# Fitting an antibody to an ArpU family regulator

The surface this antibody covers is mostly helix, with short stretches of loop, and it mixes hydrophobic side chains with charged and polar ones. It belongs to an ArpU family phage packaging/lysis transcriptional regulator from Enterococcaceae, of which our sequence may be just one domain.

The target: MKTKELLLEVDQIETKKKARLVLNQYRRWQRIAGRPAVDIKSPIITDMPKNDSVFNQVEKRVIERVNAEVERDKIIRALAALSLVNRQILYFTYCDIEKRSNLWIGNVIGFSDKNIEKLKSRALLEFAEAYQGGILVVLKK

The starting antibody Fv: VH: QVQLVQSGAELKKPGASVKLSCKASGYDLINYIISWVKQATGQGLEWIGEIDPYLGITYYNEKFKGRATLTADKSTSTAYMELRSLRSEDSAVYFCARWDLFAIEPIWGTGTTVTVSS VL: DIQMTQSPSSLSASVGDRVTITCKASDHILNQLAWYQQKPGQAPRLLISGSSRLHTGVPSRFSGSGTGKDYTLTISSLQPEDFATYYCQQLEKPPRTFGGGTKVEIK

In silico complex, binder last:
Amino acid sequence: MKTKELLLEVDQIETKKKARLVLNQYRRWQRIAGRPAVDIKSPIITDMPKNDSVFNQVEKRVIERVNAEVERDKIIRALAALSLVNRQILYFTYCDIEKRSNLWIGNVIGFSDKNIEKLKSRALLEFAEAYQGGILVVLKK
Amino acid sequence: QVQLVQSGAELKKPGASVKLSCKASGYDLINYIISWVKQATGQGLEWIGEIDPYLGITYYNEKFKGRATLTADKSTSTAYMELRSLRSEDSAVYFCARWDLFAIEPIWGTGTTVTVSS
Amino acid sequence: DIQMTQSPSSLSASVGDRVTITCKASDHILNQLAWYQQKPGQAPRLLISGSSRLHTGVPSRFSGSGTGKDYTLTISSLQPEDFATYYCQQLEKPPRTFGGGTKVEIK
Repeated sequence: MKTKELLLEVDQIETKKKARLVLNQYRRWQRIAGRPAVDIKSPIITDMPKNDSVFNQVEKRVIERVNAEVERDKIIRALAALSLVNRQILYFTYCDIEKRSNLWIGNVIGFSDKNIEKLKSRALLEFAEAYQGGILVVLKK
Repeated sequence: QVQLVQSGAELKKPGASVKLSCKASGYDLINYIISWVKQATGQGLEWIGEIDPYLGITYYNEKFKGRATLTADKSTSTAYMELRSLRSEDSAVYFCARWDLFAIEPIWGTGTTVTVSS
Repeated sequence: DIQMTQSPSSLSASVGDRVTITCKASDHILNQLAWYQQKPGQAPRLLISGSSRLHTGVPSRFSGSGTGKDYTLTISSLQPEDFATYYCQQLEKPPRTFGGGTKVEIK
């Protein structure tokens, strides 16, 4: 192991940008993961498939739901590596059913909206380090 | 809907062990912490410890460390607490509680009464 | 370990009274505090999380406030069903300790 490689400077702007791109997908993954494997109100559930094209549509929906669950859970596990306050800030910003403002978050956890923005910036860097072995971390050249 | 179902009452002699279960229905354990809480008759709530079932990480109250063991079975969504070398002061109701990773809203089990008498 | 000092240990009050219960943490807990109501023979019932967030289904007469180390549960107008013991719990870090409890008795 080389000590100089551990000291390479992080490009914080690009790293946070990548973290935000991943986190912005959470609500989409959650919506897809919340879909039933087969639409319960659809006549497909009540009719047996007659051909492979109908069966393949059902299989595709199941695969999409499972893939969304996997992507959502990757985000949750990375958030679990953060301090509790930083997890809460990112959860309320990107994951909660409603998109929460910094003012709202600050009122709930006891910080000013300015402090929330500073803590969110730190939380994004921590998230990038924790997500999938640090794949989101961008190093300066 | 998450519901925590705890095992039935236990009557034990001093020196014995007990293994209590706490089953989460409706959800897997991947995003939750299971904690255990003791309440002796007429007494307050005492935190025993917790387990992250996905990571297998445990924390213990020092008072119970060495006698309590927390485990979880992800395939059955069941958490367990084993308490060894029982004493009469271990007679209590034992609750499990589920916490999300964001510590926002816990869900409590119904409790298991353990009675330790000679 | 973070110790939680809850006061008073008991109180007697009349229906309609404003009741205030306090918890003091030995270290900063960043508003990671829950309040519970417990009646005999039952599991604790969550009232408030995050020091001030009212749990769904809990009457609006319950409120929480505080920051840093000092936290307060308030019942604005005590009702007969509020006869219970109340606990705080810090959730910032393990061990996630409870306050000693406050028994509220109706006069």

Every structure here is a model, and every effect on binding comes from a computed interface score rather than an experiment. Residues are numbered sequentially along each chain, with the antibody's marked heavy or light. A script chooses each swap and makes it on the best design so far. At the outset that is the starting Fv, which the modelling cannot place on the target with confidence.

## CDR-H3 and the light-chain loops

The first design, heavy L101P in CDR-H3, is a poorer predicted binder than the start. Proline restricts the backbone and removes its amide hydrogen, either of which can disturb a loop. Neither version has a reliable pose, however, so no lost contact can be blamed.

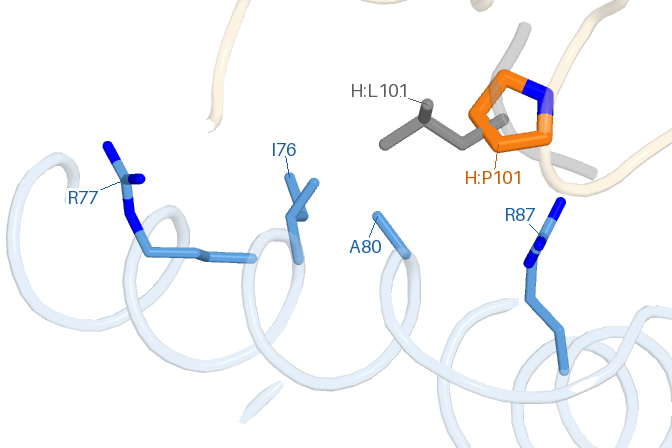
Heavy L101P with target I76, R77, A80 and R87; in the close-ups, the old side chain is gray, the new one orange and target residues blue. Here and below, any dashes link polar atoms that lie close in one sampled model; only those that persist from model to model count as bonds in the text.

Light L91D, in CDR-L3, brings a predicted loss. A hydrophobic side chain becomes a short acid, which is costly to bury without a partner. With the placement uncertain before and after, that is only a possible cause.

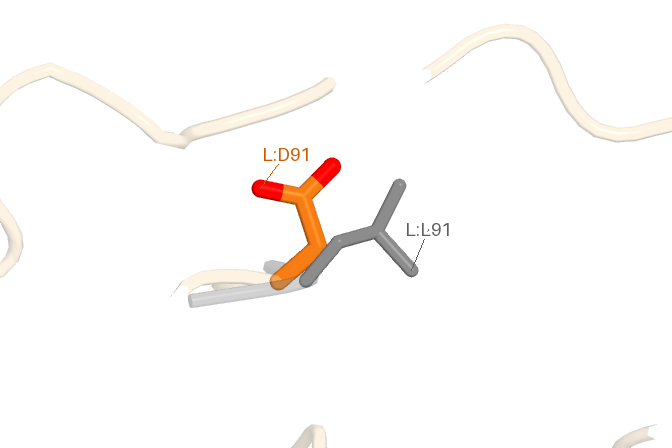
Light L91D, with no target residue near enough to draw.

In CDR-L1, light N31L is inferior by the score. Leucine is close to asparagine in size but lacks its hydrogen-bonding amide. That group may matter here, although neither model is firm enough to show a partner.

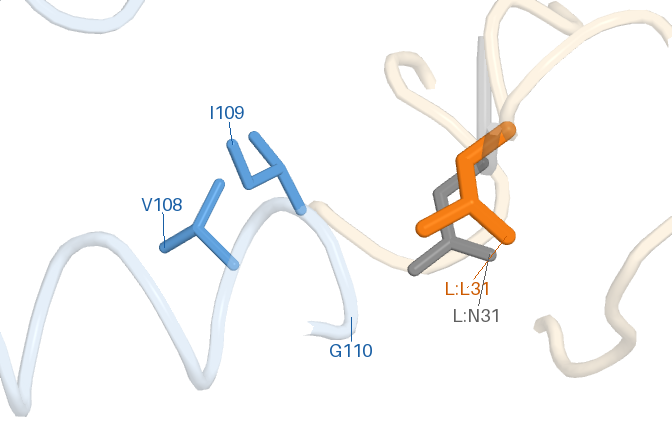
Light N31L beside target V108, I109 and G110.

## CDR-H2 and the loops around it

Heavy Y54S, in CDR-H2, is predicted to destabilize the complex. Serine keeps a hydroxyl but gives up the ring and most of tyrosine's reach. The docking remains unresolved, so we cannot see what the ring might have been doing.

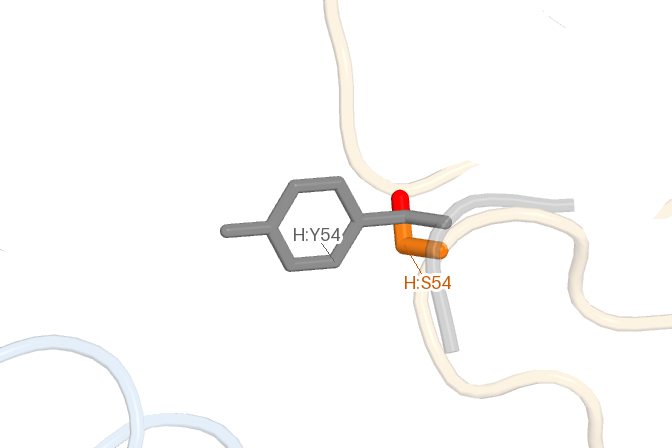
Heavy Y54S, with the old binder overlaid on the new pose and no target residue in drawing range.

Light E92M, in CDR-L3, leaves predicted binding about level. The glutamate had no dependable placement, and the methionine only grazes target L84. Trading charge for a flexible hydrophobic chain seems to add little, and the starting Fv remains the best design so far.

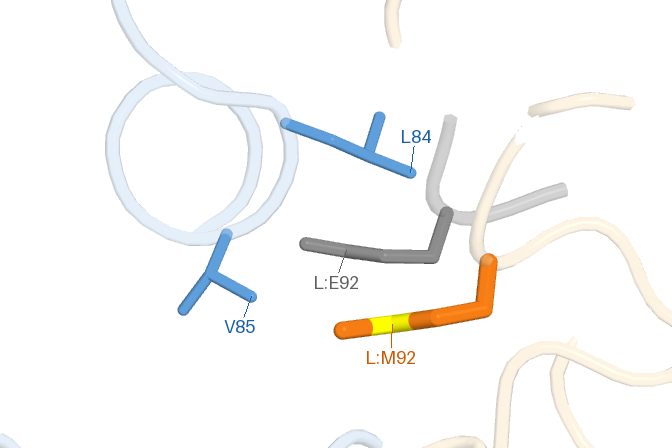
Light E92M next to target L84 and V85.

With heavy I30E, in CDR-H1, the result is a predicted loss. A branched hydrocarbon gives way to a negative charge, but neither is positioned reliably enough for contacts to explain the difference.

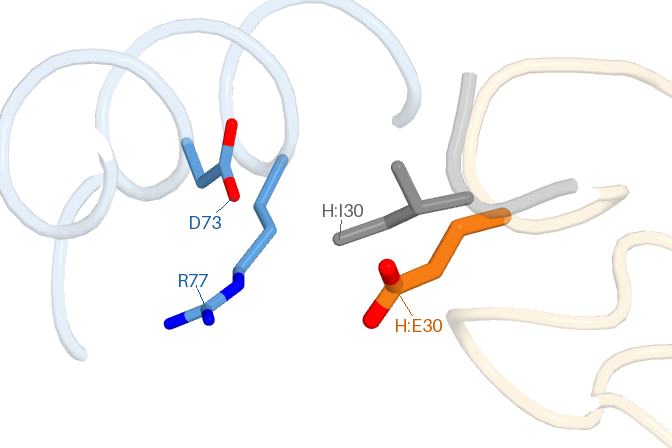
Heavy I30E with target D73 and R77.

Heavy L101S returns to CDR-H3 and is inferior by the score. There is again no trustworthy pose. Since serine and proline both fall short, the common cause may be the loss of leucine's hydrophobic bulk, rather than anything peculiar to proline.

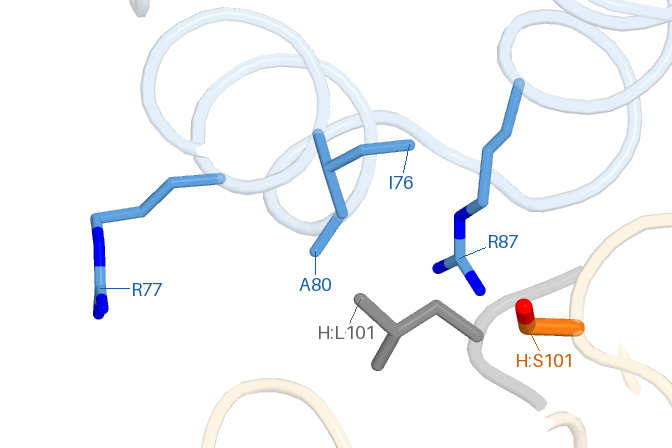
Heavy L101S among target I76, R77, A80 and R87.

Heavy Y54D makes a poorer predicted binder. Aspartate can accept hydrogen bonds, but it is short and charged, and offers no flat face for packing. The models are too uncertain to say which difference counts.

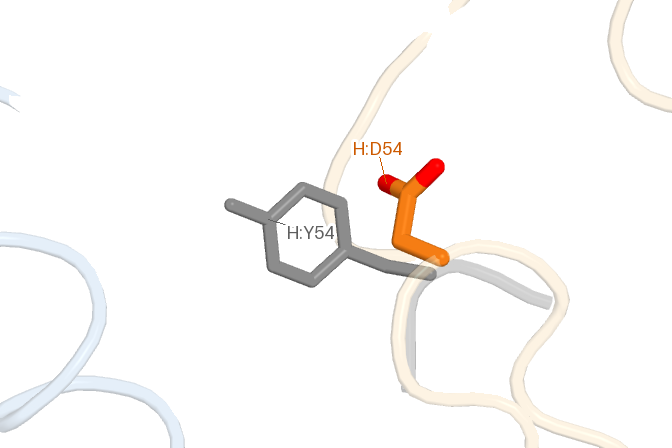
Heavy Y54D, the old binder superimposed on the new pose, with no target residue close enough to show.

Heavy Y54L also gives a predicted loss, still without a settled pose. A small polar residue, an acid and a hydrophobe have now each trailed tyrosine. This suggests that the position benefits from its combination of length, ring and hydroxyl.

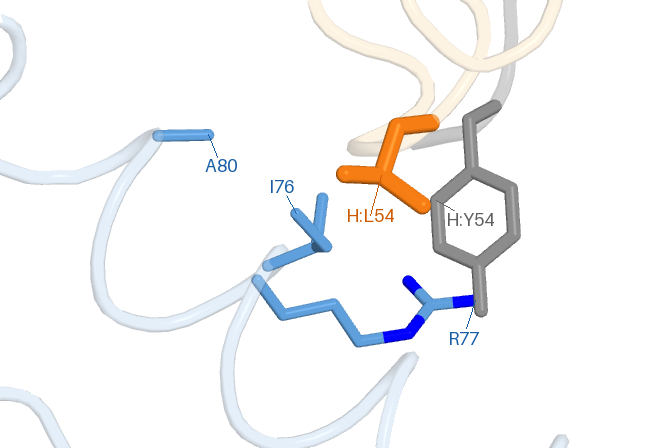
Heavy Y54L with target I76, R77 and A80, the old binder overlaid on the new pose.

## The light-chain CDRs

Light R53E, in CDR-L2, is predicted to destabilize the complex. It reverses the charge and replaces a long hydrogen-bond donor with a shorter acceptor. No dependable contacts are available to separate those effects.

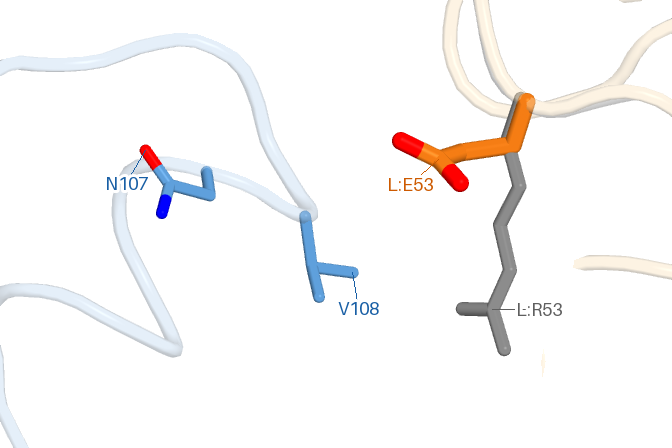
Light R53E near target N107 and V108, with the old binder placed on the new pose.

The CDR-L1 swap light Q32D is inferior by the score. Aspartate is shorter than glutamine, carries a charge and cannot donate a side-chain hydrogen bond. Any of these could matter, and the uncertain poses leave the question open.

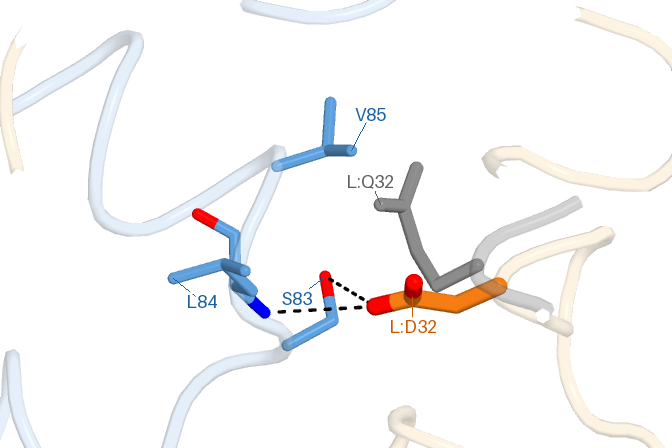
Light Q32D with target S83, L84 and V85, the old binder superimposed on the new pose.

Light K93Y, in CDR-L3, is a better predicted binder and becomes the best design so far. With lysine there was no reliable pose, while the tyrosine just brushes target S83. So faint a contact hardly explains the gain. Replacing a flexible, positive side chain with a ring may help the loop settle against the target.

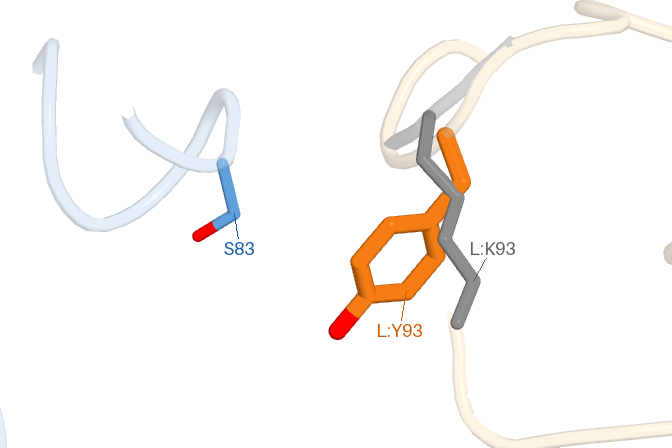
Light K93Y beside target S83, with the old binder overlaid on the new pose.

Next door, light E92N is made on that design and brings a predicted gain. The glutamate was resting against target V85 and hydrogen-bonding to its backbone. Asparagine preserves both interactions, adds a hydrogen bond to the backbone of target L84, and also engages L84 main chain to main chain. Elsewhere, heavy Y54 gains a hydrogen bond to target R72 and heavy L55 settles against target I76, while light R53 loses its bond to the backbone of target V108.

A short amide that both donates and accepts plausibly suits this exposed backbone. Methionine also removed the charge and made little difference, which fits that reading, although it was tried before light K93Y. Light E92N/K93Y is now the best design so far.

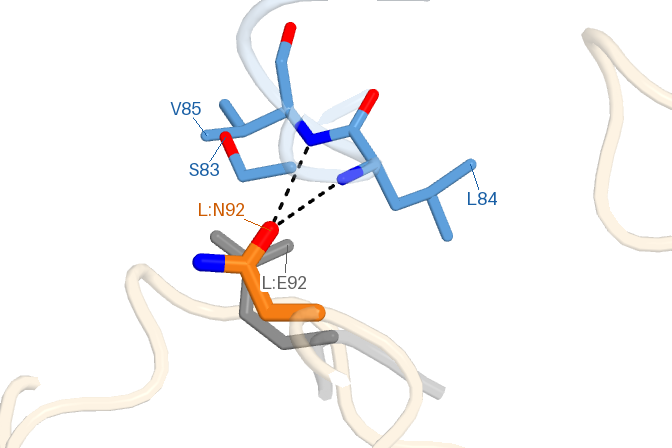
Light E92N against target S83, L84 and V85.

## CDR-H2 and target R77

Heavy I57E produces a large predicted loss. The isoleucine was lying against target R77, but the glutamate holds no steady contact, and the pose shifts. Heavy Y54 loses its hydrogen bonds to target R72 and D73 and its packing on D73, leaning on R77 instead. Heavy N31 meets target I76, and heavy D28 ends up close to target D73, acid against acid.

An acid near an arginine looks attractive on paper, yet no lasting salt bridge appears. Arginine also offers a hydrocarbon stem and a flat face, and packing on such surfaces may be what helped hold this loop in place. The swap is dropped.

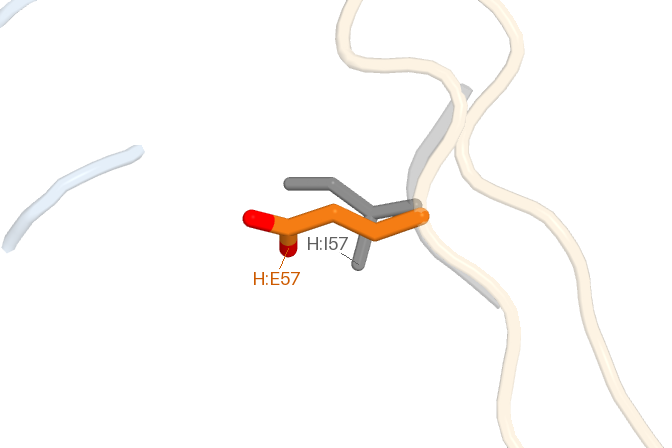
Heavy I57E, with the old binder laid over the new pose and no target residue near enough to draw.

## CDR-L1 and CDR-H3

Light L30F, in CDR-L1, is far superior by the score. Leucine was already in contact with target V85 and F111, and phenylalanine keeps these while reaching target L119. Its neighbour light N31 also gains a hydrogen bond to the backbone of target I109. The larger ring probably covers this hydrophobic patch more fully and seats the loop more closely. The swap joins light E92N/K93Y in the best design so far.

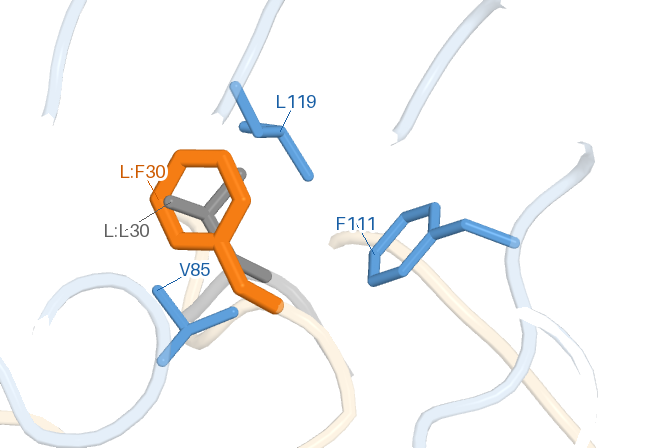
Light L30F with target V85, F111 and L119.

Heavy E105I, in CDR-H3, leaves the score essentially unchanged. Neither side chain keeps in touch with the target, which probably explains why so different a chemistry has so little effect. The glutamate stays.

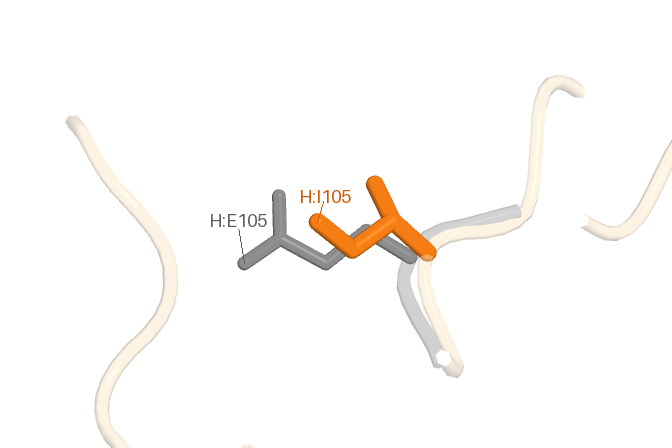
Heavy E105I, with no target residue within drawing distance.

## The whole interface

The best design overall is light L30F/E92N/K93Y, with the heavy chain unchanged. It is a far better predicted binder than the start, and its interface is modelled with confidence.

Its sequence: VH: QVQLVQSGAELKKPGASVKLSCKASGYDLINYIISWVKQATGQGLEWIGEIDPYLGITYYNEKFKGRATLTADKSTSTAYMELRSLRSEDSAVYFCARWDLFAIEPIWGTGTTVTVSS VL: DIQMTQSPSSLSASVGDRVTITCKASDHIFNQLAWYQQKPGQAPRLLISGSSRLHTGVPSRFSGSGTGKDYTLTISSLQPEDFATYYCQQLNYPPRTFGGGTKVEIK

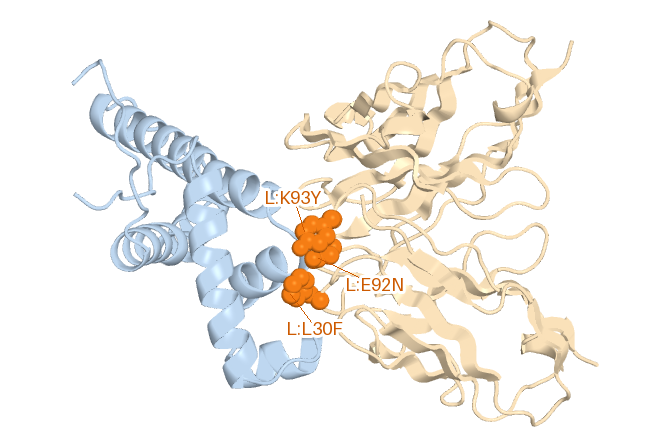
The final complex, with the target pale blue, the binder pale orange and the side chains that differ from the start as orange spheres.

## What this target wants

On the light chain, the predictions favor an aromatic ring at position 30, over target V85, F111 and L119. They favor a short amide at 92, facing the backbone of target L84 and V85, and tyrosine over lysine at 93, which packs on target S83 in the final model.

They also favor keeping the light chain's polar partners. Light N31 hydrogen-bonds to the backbone of target I109 and G110, and light R53 to that of V108. Light Q32 bonds to target Q88 while resting on L84 and V85. These roles may explain, in hindsight, the predicted losses from swapping them.

On the heavy chain, the models prefer tyrosine at 54, bonding to target R72 and D73, and leucine at 101, against target A80 and R87. Isoleucine is strongly preferred to glutamate at 57. Heavy L55 covers target I76 and R77, and heavy F102 covers target L79, R87 and Y91, though neither was varied. Light R96, also untested, sits near the like charge of target R87.

The main thing to avoid is adding acids in the hope of catching the target's arginines. Every new aspartate or glutamate, at heavy 30, 54 and 57 and light 32, 53 and 91, gives a predicted loss. What the predictions favor is close hydrophobic packing, bordered by side chains that hydrogen-bond to the target's exposed backbone.